The binder covers a largely hydrophobic patch of strands on a PilZ domain-containing protein from Pseudomonadota, along with adjoining loops that offer polar side chains and backbone groups.

Target sequence: MSTPYPNLKPVLVELRLDEVDSRGGAVAEMIASTARPMALSISPELMWYGFVLNDRGITRITPGTRAHCTISFINHDGAKEVFPCGRVAAFGDGSSTKGLIRIIRFD

Starting nanobody (VHH): QLQLVESGGGLVQAGGSMRLSCAASGFGKYTPVGWHRQAPGKQRELVAKILLEATDYDDSVKGRFTISRDNTKNTVYLQMNSLKVEDTAVYYCAAYPIRGLGFPTYWGQGTQVTVSS

Predicted starting complex, target first:
Amino acid sequence: MSTPYPNLKPVLVELRLDEVDSRGGAVAEMIASTARPMALSISPELMWYGFVLNDRGITRITPGTRAHCTISFINHDGAKEVFPCGRVAAFGDGSSTKGLIRIIRFD
Amino acid sequence: QLQLVESGGGLVQAGGSMRLSCAASGFGKYTPVGWHRQAPGKQRELVAKILLEATDYDDSVKGRFTISRDNTKNTVYLQMNSLKVEDTAVYYCAAYPIRGLGFPTYWGQGTQVTVSS
């Protein structure tokens, strides 16, 4: 199958989706076609960087699991400046965090 | 309970070093935490902040101060080296909301750092 967003640049990551978010709520399954997660940077400013699941094989991620997968940032060049390879960052929905993203490789 | 408790302040000679600690109970590992300082007659200013592996420093302290955290103790540290008289201030631990404008919404009581010549 093709990737869901073939015009966006791929980034190889490990996502860990928690069962409980930072506010104590249950975390929903991430569905590739609808999920609009954001990675949190604190430098140079506190800012969220939107991304999508953009993987040929992974169409969802279950709470409490880890996945090696391909994502794409909406602002690829901006994200590349603030999330170096090897960086572990929190991600969520802009109001709470629900997991960790580890950058393996920008392509 | 959400609580920020600073420790480690005091009097130090210029050129010396000091380590501040902030116990950040109840905030969890996904909450950004930082140090701000307020010198007499001045506004409170950012010193450094940390979230997971990411750090950010005010230019006036880069290369001299190091922020770090111990997730097992929910404690954030500020190692201050090559201290100058102008580093004299009350140092506050602060926690940031992850939504909105990014200003801190929780503050500790502060700890005095005095650097003498």

Numbering is sequential along each chain and follows no antibody scheme. All structures and binding effects here are computed and would need confirming by experiment.

The first candidate carries Y30H in CDR1 and P97M in CDR3. Predicted binding worsens. Binder Y30 normally hydrogen-bonds to target R16 and D18 and lies against A90, T97 and L100, while binder P97 only grazes target L46. Losing the tyrosine is the likelier cause, but the variant cannot be placed reliably and the two mutations are not separated.

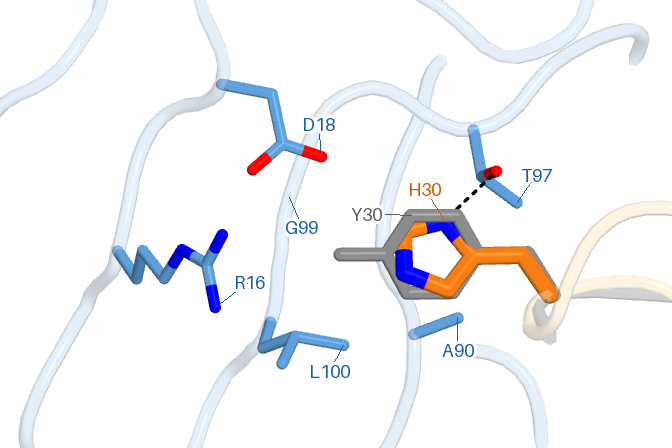
Y30H near target R16, D18, A90, T97 and L100, with the old side chain gray, the new one orange and target residues blue. Throughout, dashed lines are the polar contacts of just the one model drawn; the description keeps to bonds found in a majority of the models.

The likely effect of P32V in CDR1 with L51F in CDR2 is that predicted binding gets much stronger. The valine rests on target L46, where proline meets I42. The phenylalanine keeps leucine's contacts with target L40 and I42 and also reaches A90, plausibly covering the hydrophobic strands more fully. Elsewhere, binder K29 gains a salt bridge to target D18 and binder K49 a hydrogen bond to the target P44 backbone, though binder L52 and I98 lose some contacts. Both mutations carry forward.

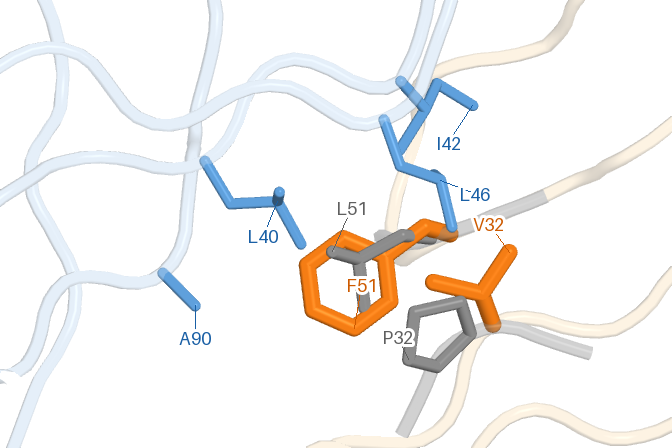
P32V and L51F with target L40, I42, L46 and A90.

L101F in CDR3 is predicted to give a poorer binder than the best design so far. The ring touches target M38, W48 and G94 as leucine does, but the binder's backbone hydrogen bond to W48 disappears. The extra bulk may nudge the loop out of position.

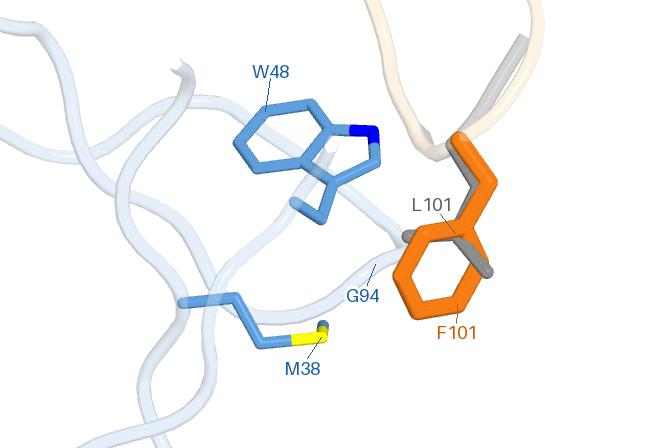
L101F with target M38, W48 and G94.

Given G100K in CDR3, binding is expected to diminish. Glycine brushes target W48 and G94 to S96, whereas lysine only grazes G94. Nearby, binder L101 loses target M38 and binder F103 loses target L40, suggesting that glycine's small size or flexibility helps seat its hydrophobic neighbours.

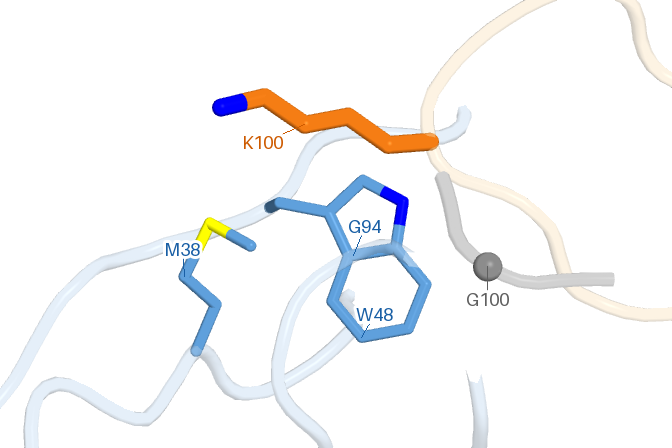
G100K near target M38, W48 and G94, with the old binder laid onto the new pose.

For K49Y in CDR2 with F103R in CDR3, the computed verdict is strongly detrimental. Binder K49 donates hydrogen bonds to the target backbone at I42 and P44, and binder F103 sits against target L40, L46 and W48. The pair removes that amine and puts a charge in place of a hydrophobic ring. Either could hurt, and no dependable pose emerges to show how.

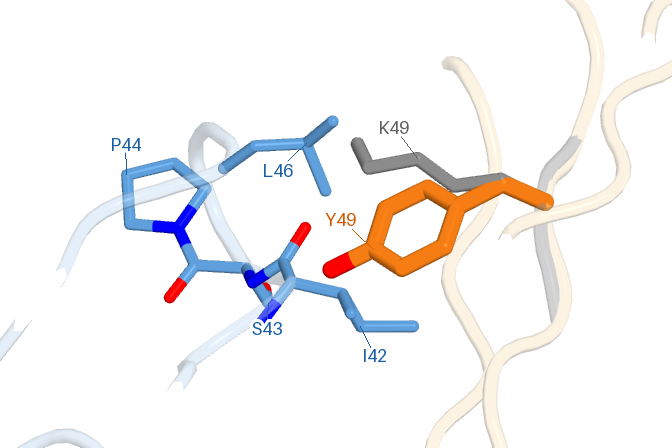
K49Y near target I42, S43, P44 and L46, with the variant laid onto the earlier pose.

With L101T, predicted binding suffers badly. Leucine lies against target M38, W48 and G94, but threonine makes no lasting contact, and binder K49 loses its bond to target P44. Together with L101F, this suggests the site prefers a medium-sized aliphatic side chain.

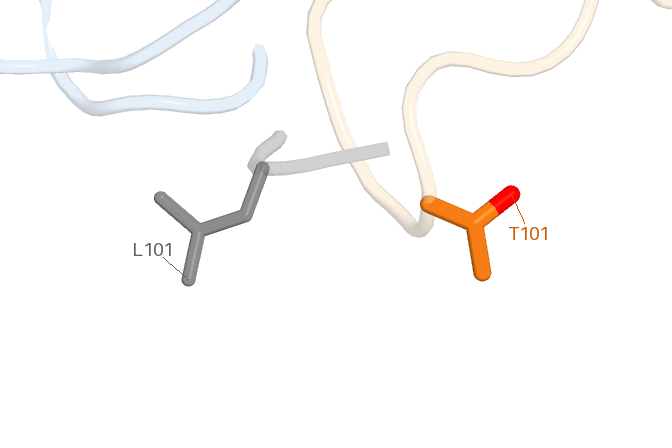
L101T with the old binder laid onto the new pose and no target residue close enough to draw.

Predicted binding with E53D in CDR2 improves. Both acids only skim target G86 and V88, with aspartate also near R87, and binder V32 adds a contact with target I42. The shorter acid may sit more comfortably beside the arginine, but such light contacts do not clearly explain the gain. E53D joins P32V and L51F in the best design so far.

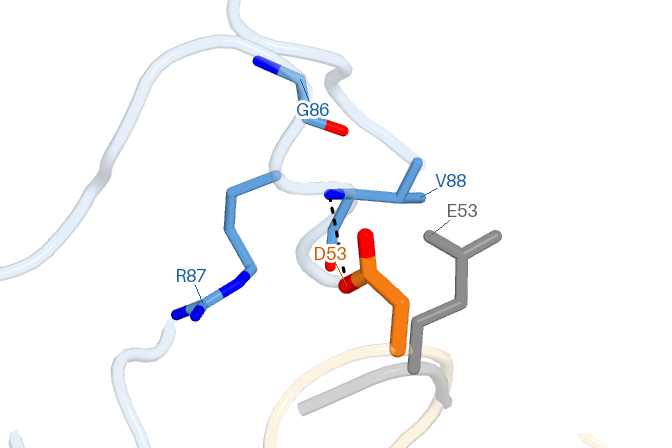
E53D with target G86, R87 and V88.

The predicted effect of K49V with F51R is much weaker binding. Valine cannot supply lysine's hydrogen bonds to the target backbone, and arginine brings a charge where the ring covers target I42 and A90. The candidate has no trustworthy pose, so both explanations remain inferences.

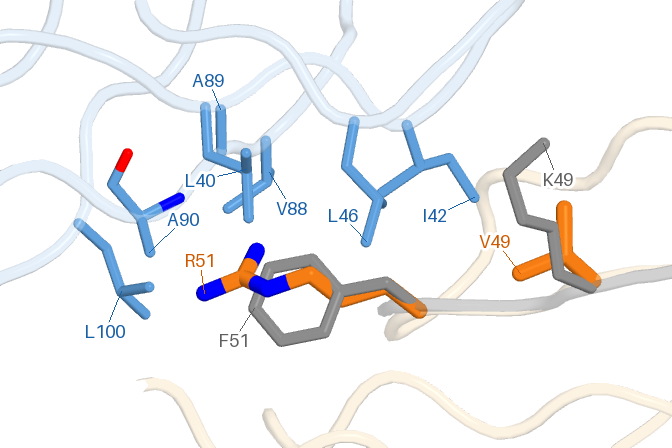
K49V and F51R near target L40, I42, L46 and A90, with the variant laid onto the earlier pose.

D56Y in CDR2 is likely a step down from the best design so far. Aspartate hydrogen-bonds to target S43, while tyrosine leans on S43 and P44 without that bond. The added surface apparently does not repay the lost polar pairing.

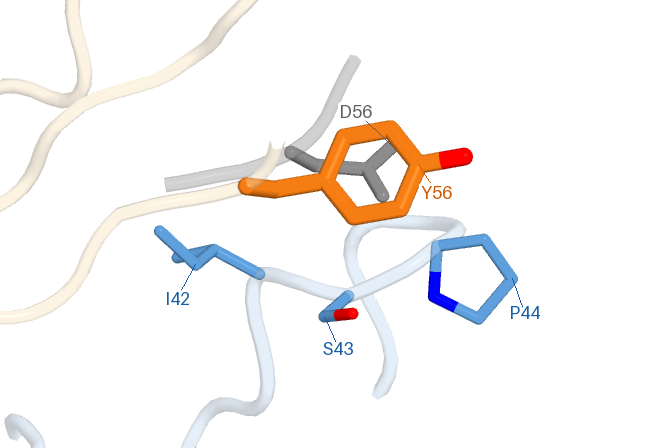
D56Y with target I42, S43 and P44.

Given the reversion F51L, expected binding is greatly diminished. Leucine touches target L40 and I42 but falls short of A90. Binder K49 also loses its bond to target P44, and CDR3 gives up contacts with target L40 and M38. This single mutation supports a role for the ring itself, perhaps in seating the wider interface.

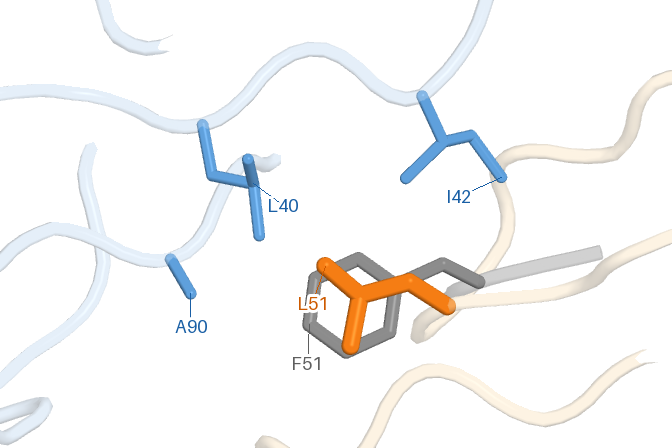
F51L with target L40, I42 and A90.

The K49N candidate is computed to be strongly detrimental. Asparagine keeps the hydrogen bond to the target I42 backbone but loses the one to P44, along with lysine's packing against I42 and L46. Lysine's length seems to serve twice, laying carbon atoms on hydrophobic residues and delivering an amine to backbone carbonyls.

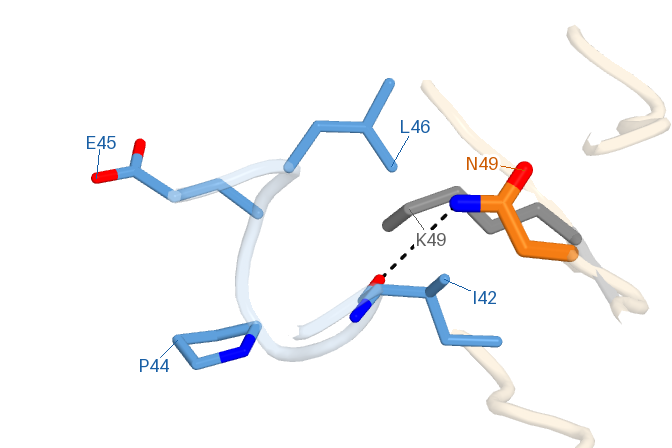
K49N with target I42, P44, E45 and L46.

As for the reversion V32P, modelled binding suffers greatly. Proline touches target I42 and L46 just as valine does, so the contacts leave the drop unexplained. Its constrained backbone and missing amide hydrogen may alter how CDR1 sits.

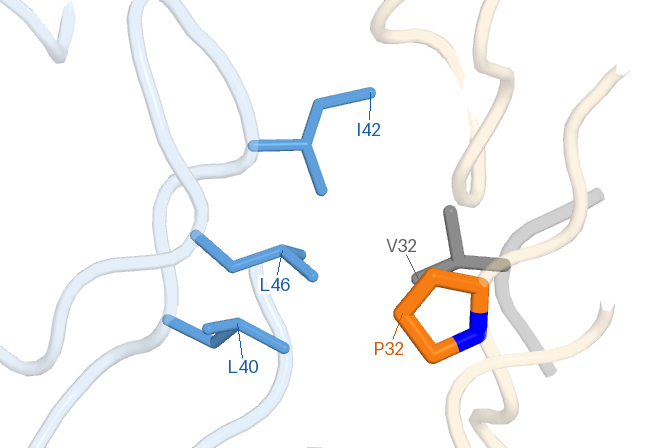
V32P with target L40, I42 and L46.

Predicted binding with I50F in CDR2 holds. Either side chain makes only glancing contact with target I42, which may be why the swap matters little. Binder Y96 picks up target L46 without evident benefit, and the mutation is not kept.

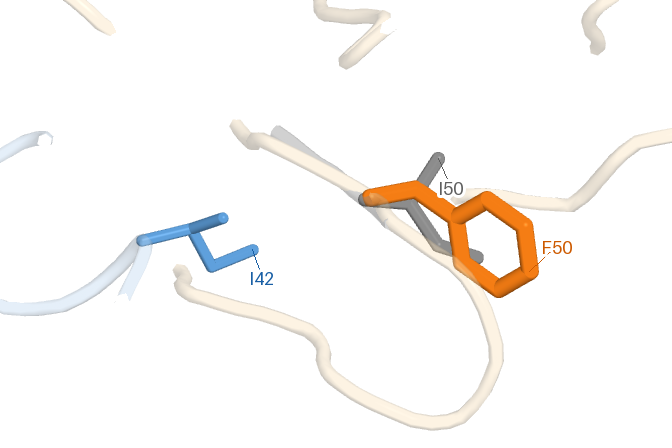
I50F with target I42.

The expected effect of the paired reversions F51L and D53E is far weaker binding. Glutamate lies against target R87 and hydrogen-bonds to the V88 backbone, while leucine again misses target A90. F51L alone produces a large drop too, and the glutamate's added contacts do not rescue it.

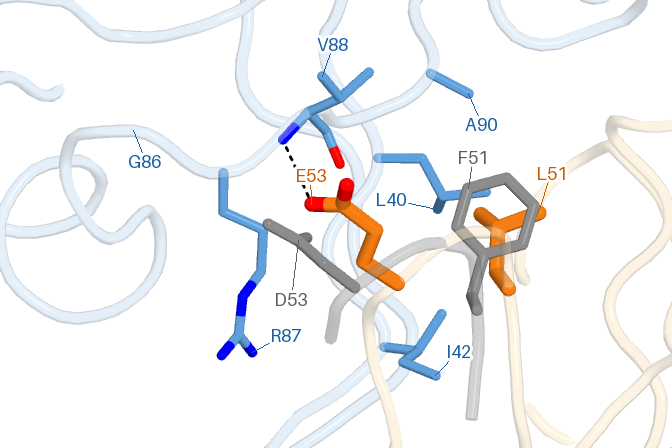
F51L and D53E with target L40, I42, R87, V88 and A90.

D56Y with G102S is predicted to make a far poorer binder than the best design so far. Tyrosine again forfeits the bond to target S43. Position 102 in CDR3 has no stable target contact either way, but neighbouring binder L101 trades its backbone bond to target W48 for one to G94. The drop exceeds that of D56Y alone, hinting that serine disturbs the loop.

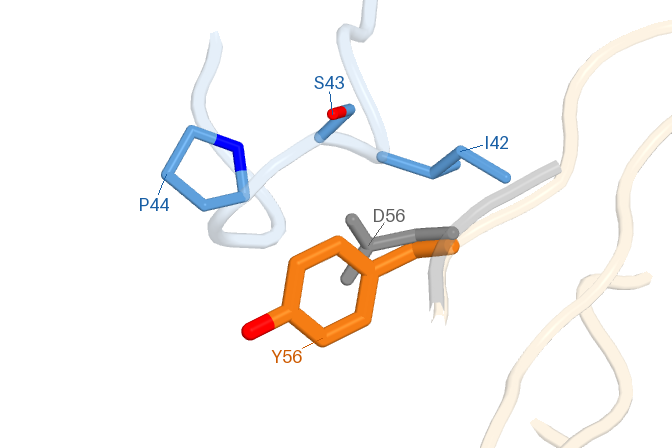
D56Y with target I42, S43 and P44.

Given A54Y in CDR2, binding is expected to fall sharply. Tyrosine retains alanine's contacts with target I42 and R87 and adds S43. However, binder V32, K49 and D56 lose their packing against target L46, I42 and S43 respectively, so the large ring probably crowds its neighbours.

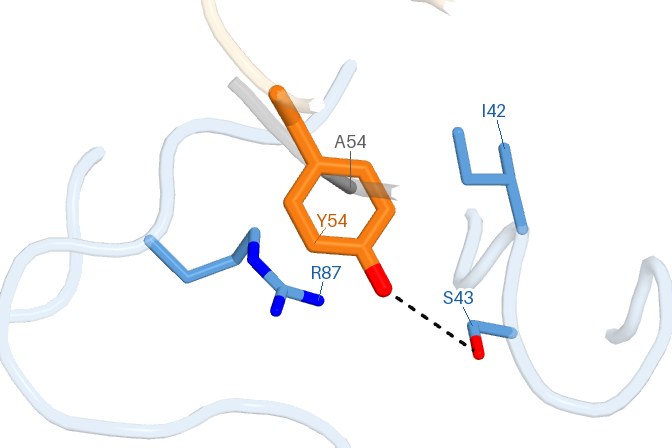
A54Y with target I42, S43 and R87.

For Y30S, the computed verdict is strongly detrimental. Tyrosine hydrogen-bonds to target D18 and spreads over A90, T97, G99 and L100. Serine instead bonds to target S22 and T97, the pose shifts, and binder K29 loses its salt bridge. A hydroxyl without the ring appears insufficient to anchor CDR1.

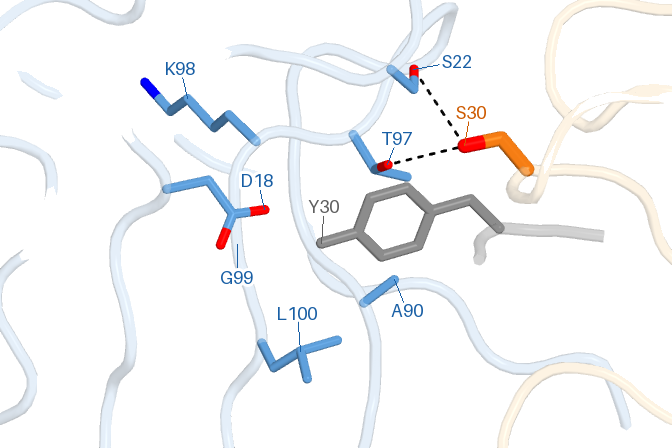
Y30S with target D18, S22, A90, T97, G99 and L100.

The best design overall carries P32V, L51F and E53D. It is predicted to bind far better than the start, with a confidently modelled interface.

Final sequence: QLQLVESGGGLVQAGGSMRLSCAASGFGKYTVVGWHRQAPGKQRELVAKIFLDATDYDDSVKGRFTISRDNTKNTVYLQMNSLKVEDTAVYYCAAYPIRGLGFPTYWGQGTQVTVSS

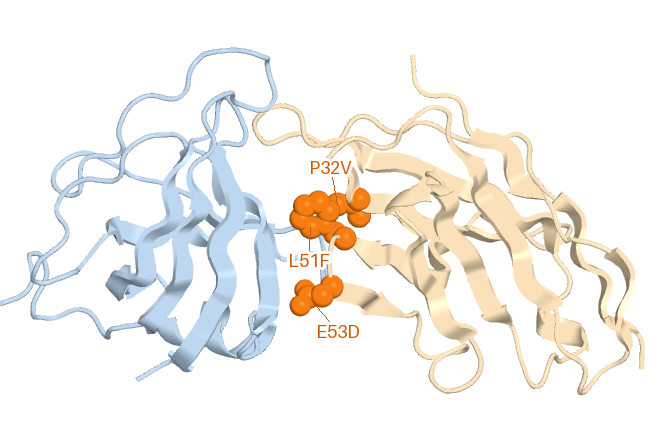
The final complex, with the target pale blue, the binder pale orange and the side chains of P32V, L51F and E53D as orange spheres.

The predictions favor a binder that covers the target's hydrophobic patch with well-fitted side chains: an aromatic F51 over target I42 and A90, V32 against target I42 and L46, and I98, L101 and F103 around target W48. Polar anchors complete the interface. Binder Y30 supplies both a ring and a bond to target D18, binder K29 pairs with that same acid, the long binder K49 reaches the target backbone, and binder D56 bonds to target S43.

On the binder, they also favor aspartate over glutamate at 53, a small residue at 54, and glycine at 100 and probably 102, while 50 tolerates phenylalanine. They argue against proline at 32, shorter side chains at 30, 49 or 51, a ring or small polar residue at 101, and added bulk that costs an existing hydrogen bond. Arginine at 51 or 103 also looks unfavorable, though each appears only alongside a mutation of K49.